The target is a putative endonuclease from Bacteroidota.

Target sequence: MFTVYILFSKQLQKYYVGYSSKNAQDRLKEHLYNHKGFTAKAKDWNIIYKIEMNSKSEALMLERKIKKIGAKRFLNEIASR

Starting antibody Fv, with VH and VL each numbered sequentially: VH: QVQLQESGPGLVKPSETLSLTCTVSGFSMDIGFLHWVRQAPGKGLEWLGVILLWLLSRYNTPFTSRLTISVDTSKNQFSLKLSSVTAADTAVYYCARIKQLALRHWGQGTLVTVSS VL: EIVLTQSPDFQSVTPKEKVTITCRASQSIENLLHWYQQKPDQSPKLLIKQASELASGIPSRFSGSGSGTDFTLTINSLEAEDAATYYCQQNDISSATFGQGTKLEIK

All structures and binding effects described here were predicted by a computational model rather than measured.

## Design 1: VH D30Q

The predicted effect of VH D30Q, in CDR-H1, was negative relative to the start. Asp30 had formed a salt bridge with target Arg73 and a backbone hydrogen bond to Lys65. The variant could not be placed reliably, but neutral glutamine cannot form that salt bridge, a plausible cost.

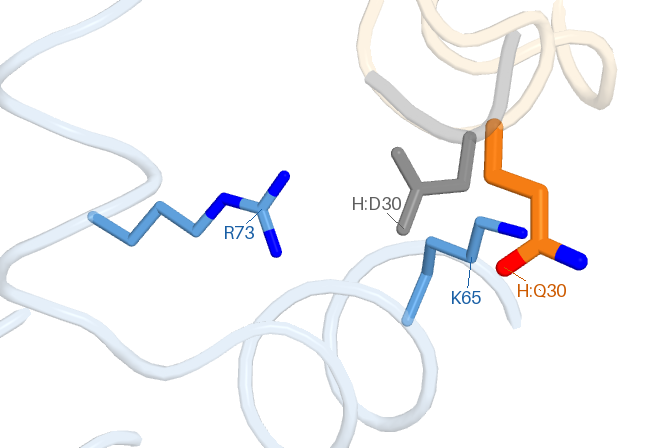
VH D30Q beside target Lys65 and Arg73, with the old side chain gray, the new one orange and target residues blue. Here and below, any dashes link polar atoms that lie close in one sampled model; the discussion ignores those that don't recur across predictions.

## Design 2: VH K99R

VH K99R, in CDR-H3, left predicted affinity essentially unchanged. Lysine had only grazed target Asn76, Glu77 and Ile78. Arginine hydrogen-bonded to the backbone of the first two and formed a salt bridge with Glu77. The cost of stripping water from these groups may have offset the new bonds, and the starting design remained the current lead.

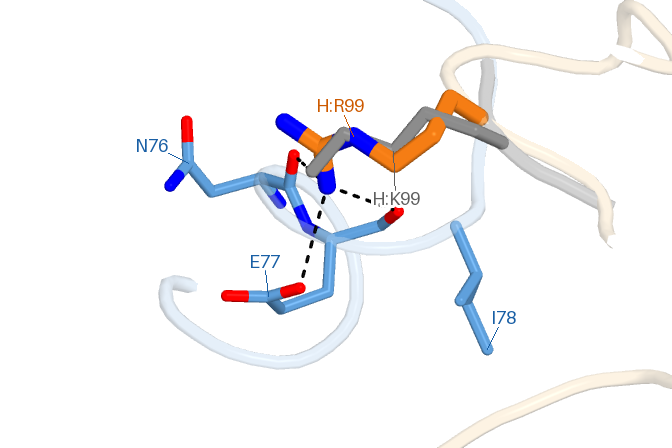
VH K99R with target Asn76, Glu77 and Ile78.

## Design 3: VH L55Y

In CDR-H2, VH L55Y was expected to reduce affinity. Leucine had rested against target Lys65, whose long side chain offers a nonpolar surface. Tyrosine may have been too bulky there, although no dependable model of the complex emerged to confirm this.

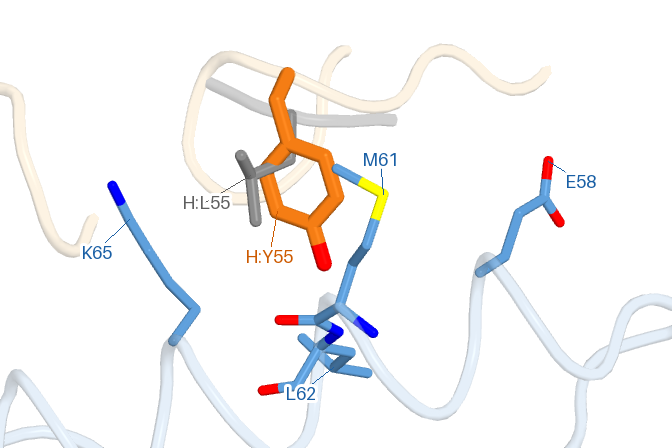
VH L55Y near target Glu58, Met61, Leu62 and Lys65.

## Design 4: VH L53G

VH L53G had a negative predicted effect. This CDR-H2 leucine had nestled against Leu62, Lys65 and Phe74 on the target's helices. The variant's binding mode was uncertain, but glycine presumably gave up that packing and loosened the loop.

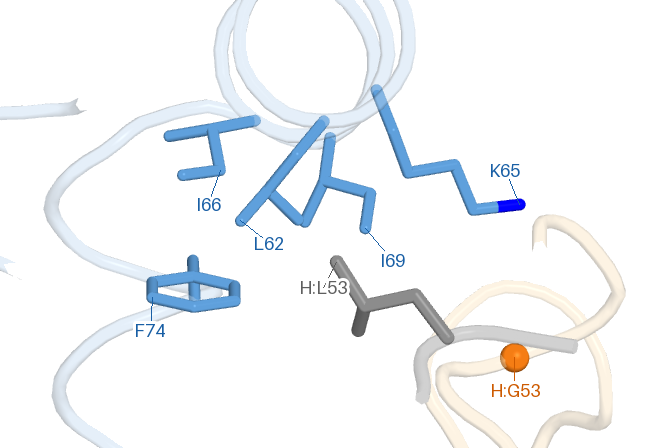
VH L53G among target Leu62, Lys65, Ile66, Ile69 and Phe74.

## Design 5: VH L55R + L101I

Together, VH L55R + L101I were expected to reduce affinity. Arginine may have been repelled by target Lys65, which Leu55 had touched. In CDR-H3, branched isoleucine may have disturbed the packing and backbone hydrogen bond between Leu101 and target Ile78. The complex was not reliably modelled, and neither change could be blamed alone.

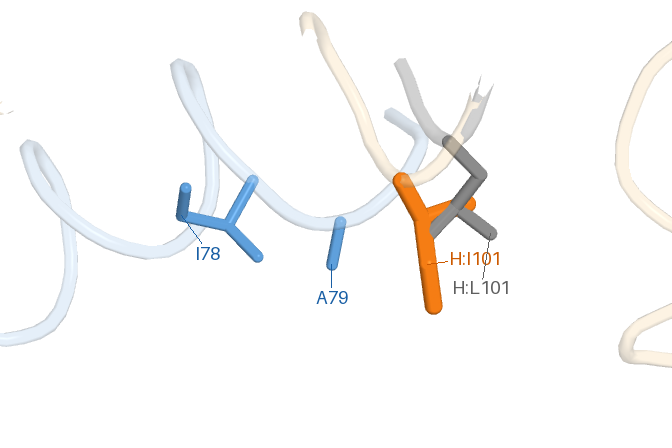
VH L101I beside target Ile78 and Ala79.

## Design 6: VH D30E + L55Y

For VH D30E + L55Y, the predicted effect was negative. Glutamate kept the charge that had paired with target Arg73 but lengthened the side chain, while tyrosine replaced the leucine against Lys65. Their new contacts were uncertain. Because L55Y was unfavorable alone, this result said little about glutamate.

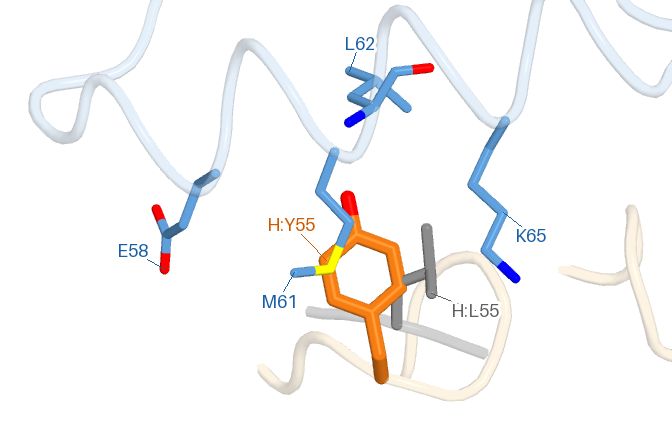
VH L55Y with target Glu58, Met61, Leu62 and Lys65.

## Design 7: VH Q100M

The CDR-H3 change VH Q100M was predicted to be roughly neutral. Gln100 had made backbone hydrogen bonds with target Glu77 and Ile78 and touched Ser80. Methionine lost those bonds and lay against Ala79 and Ser80, while packing shifted elsewhere. The exchange apparently balanced out, and the change was not kept.

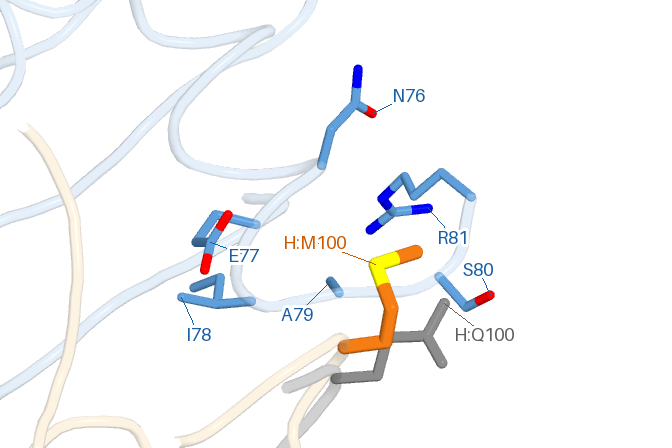
VH Q100M along target residues Asn76 to Arg81.

## Design 8: VH F33A + VL S94D

VH F33A + VL S94D was expected to enhance affinity, and this design became the current lead. In CDR-H1, Phe33 had contacted target Phe74 and Ile78, whereas alanine only brushed Ile78. In CDR-L3, Ser94 had lacked a steady partner, whereas aspartate reached target Ile51.

Neighboring contacts also moved. VH Ile31 traded target Phe74 for Ile78, VL Ile93 gained Phe74, and VH Leu53 lost Leu62. Removing the bulky ring may have let the loops settle differently, but neither change was tested alone.

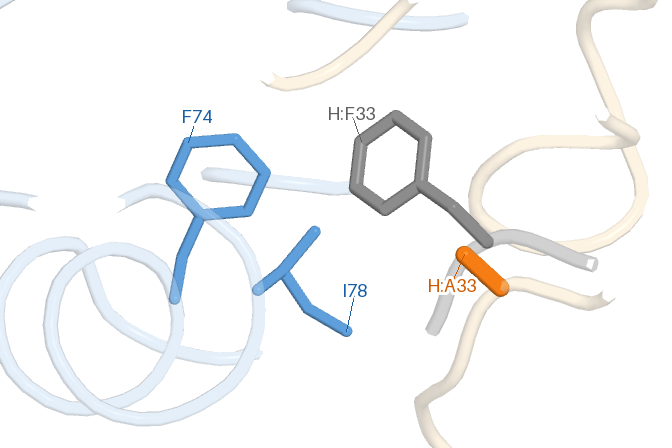
VH F33A beside target Phe74 and Ile78.

## Design 9: VH L53I

The predicted effect of VH L53I was strongly negative. In the current lead, Leu53 lay against target Lys65, Ile69 and Phe74; the variant had no trustworthy placement. Isoleucine is similarly hydrophobic but branches nearer the backbone, suggesting that this site depended on leucine's shape.

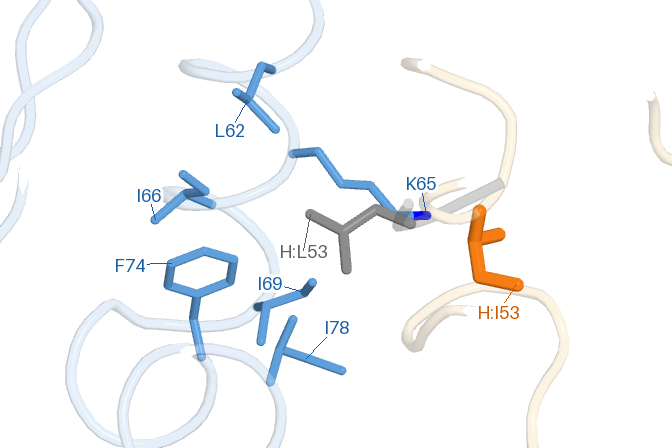
VH L53I laid onto the earlier design's pose, with target Leu62, Lys65, Ile66, Ile69, Phe74 and Ile78.

## Design 10: VH L55I

VH L55I had a positive predicted effect and was carried forward. Like leucine, isoleucine contacted target Met61 and Lys65, so its own contacts did not explain the gain. VH Leu53 regained target Leu62 while VH Leu56 lost Glu58, which may reflect a better seating of CDR-H2. The same substitution thus had opposite effects two positions apart.

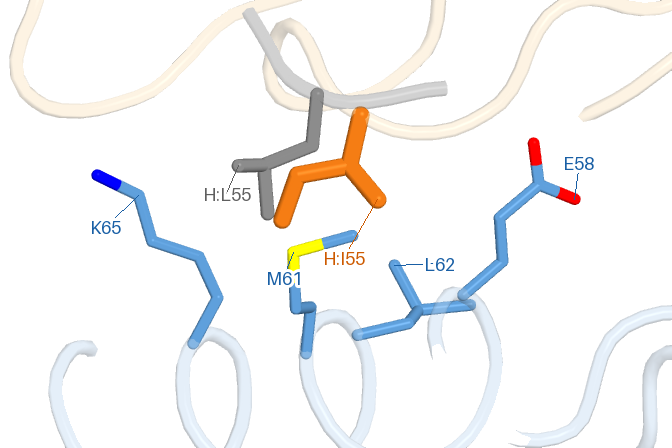
VH L55I near target Glu58, Met61, Leu62 and Lys65.

## Design 11: VH L53I + L101V

Combining VH L53I + L101V was expected to reduce affinity sharply. Leu53 had contacted target Leu62, Lys65, Ile69 and Phe74, and Leu101 had touched target Ala79 and Ser80. No reliable complex was obtained. L53I had already been very damaging alone, so valine's contribution remained unknown.

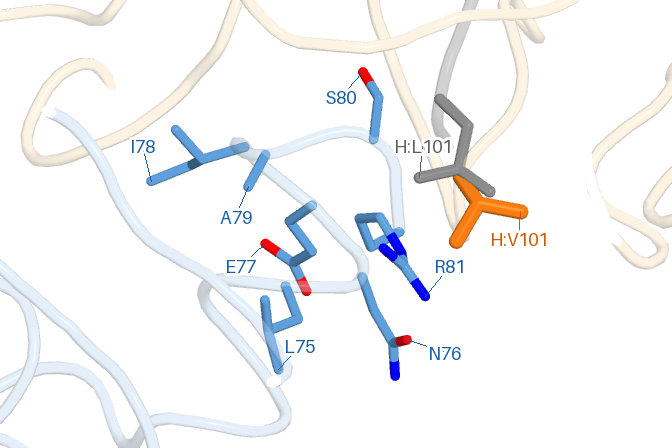
VH L101V along target residues Leu75 to Arg81.

## Design 12: VH G32W

With VH G32W, in CDR-H1, the predicted effect was negative. Glycine had scarcely reached target Ile78, while tryptophan covered Ile69, Arg73, Glu77 and Ile78, and CDR-H3 gained backbone hydrogen bonds to Glu77. However, VH Asp30 lost its bonds to target Lys65 and Arg73, and VH Ile31 lost Ile69. The large ring probably displaced interactions worth more than those it added.

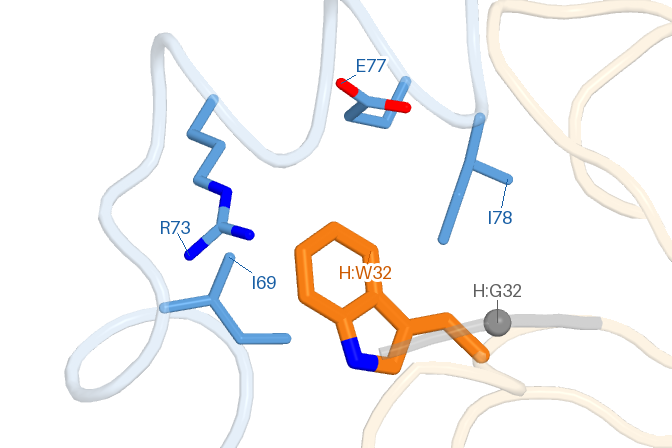
VH G32W with target Ile69, Arg73, Glu77 and Ile78.

## Design 13: VL I93S

VL I93S, in CDR-L3, was expected to enhance affinity greatly and joined the current lead. Isoleucine had contacted target Tyr49, Phe74, Ile78 and Ala79. Serine kept Tyr49 and Ala79 and added a hydrogen bond to Tyr49, on a target strand. VH Gln100 and Leu101 also gained backbone hydrogen bonds to target Glu77. A small polar residue plausibly suited the tyrosine while leaving room for CDR-H3 to settle.

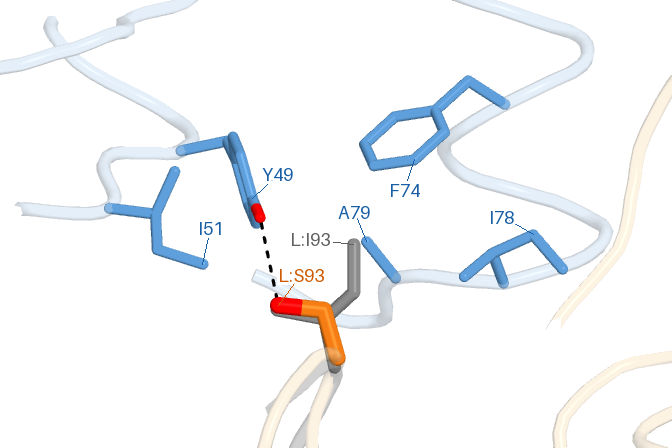
VL I93S among target Tyr49, Ile51, Phe74, Ile78 and Ala79.

## Design 14: VH G32K + L53A

VH G32K + L53A had a strongly negative predicted effect. Alanine removed most of the side chain that had met target Leu62, Lys65, Ile69 and Phe74, while lysine added bulk and charge where glycine had skimmed Ile78. Both could have contributed, but the variant's placement was uncertain and their effects could not be separated.

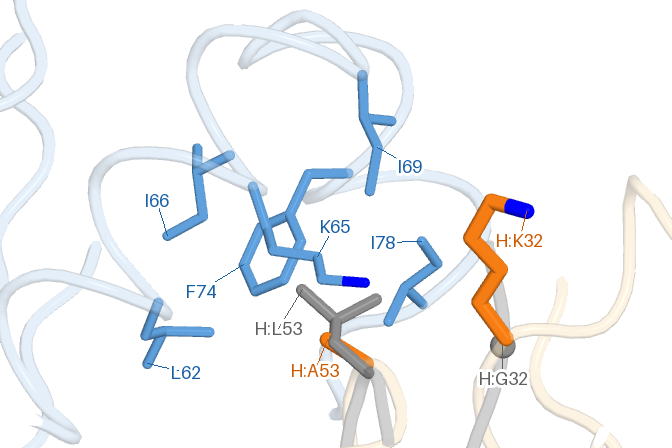
VH G32K + L53A with target Leu62, Lys65, Ile66, Ile69, Phe74 and Ile78.

## Design 15: VH L56T

The CDR-H2 change VH L56T was expected to reduce affinity. Leucine had lain against the target strand residues Ile51 and Met53; threonine instead hydrogen-bonded to Glu58. VL Ser93 gained a bond to the backbone of target Lys50, but VH Asp30 lost its salt bridge, and VH Ile31 and Gln100 lost contacts with target Glu77. The new polar bonds apparently did not repay these losses.

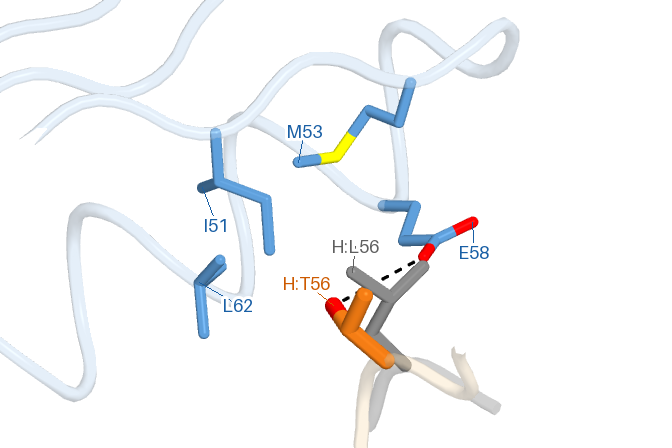
VH L56T near target Ile51, Met53, Glu58 and Leu62.

## Design 16: VH L101Y

The predicted effect of VH L101Y was negative. Leucine had run along target Asn76 to Ala79, sharing a backbone hydrogen bond with Glu77. Tyrosine kept much of this packing, reached Ser80 and bonded to the backbone of Leu75 and Asn76. Yet both it and VH Gln100 lacked the bonds to target Glu77, which may have mattered more.

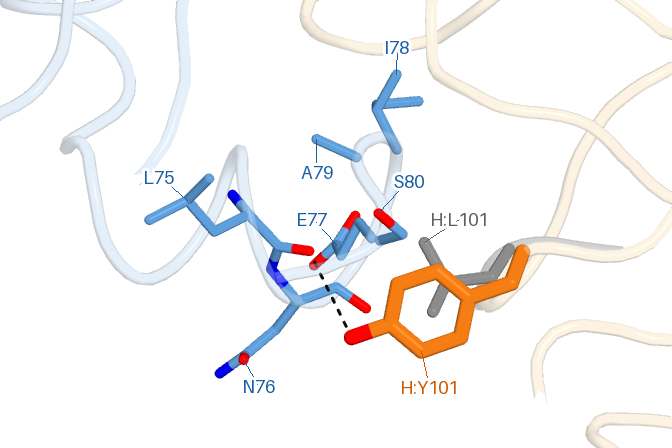
VH L101Y along target residues Leu75 to Ser80.

## The final design

The best design was Design 13, carrying VH F33A + L55I and VL I93S + S94D. Its predicted binding was far better than that of the start, and its interface was modelled with confidence.

Final sequence: VH: QVQLQESGPGLVKPSETLSLTCTVSGFSMDIGALHWVRQAPGKGLEWLGVILLWILSRYNTPFTSRLTISVDTSKNQFSLKLSSVTAADTAVYYCARIKQLALRHWGQGTLVTVSS VL: EIVLTQSPDFQSVTPKEKVTITCRASQSIENLLHWYQQKPDQSPKLLIKQASELASGIPSRFSGSGSGTDFTLTINSLEAEDAATYYCQQNDSDSATFGQGTKLEIK

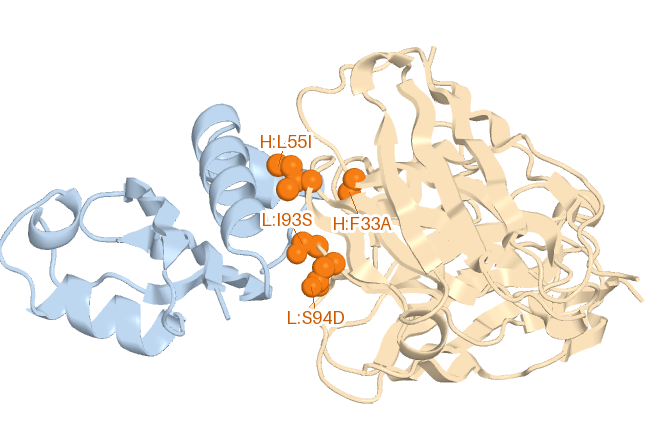
The whole final complex, with the target pale blue, the binder pale orange and side chains that differ from the start as orange spheres.

The predictions favor closely fitted aliphatic side chains against the target's helices: leucine at VH 53 for Leu62, Lys65, Ile69 and Phe74, isoleucine at VH 55 for Met61, Leu62 and Lys65, and the untested VH Ile31 beside Ile69 and Ile78. Leucine at VH 56 extends this surface to target Ile51 and Met53.

Around that core, they favor aspartate at VH 30 for target Arg73, a small hydrogen-bonding residue at VL 93 for target Tyr49, and backbone bonds from VH Gln100 and Leu101 to target Glu77. Alanine at VH 33 and aspartate at VL 94 are supported only as a pair. The predictions disfavor shrinking or rebranching VH Leu53, placing large aromatic rings at VH 32, 55 or 101, and adding contacts at the expense of the bonds to target Arg73 and Glu77.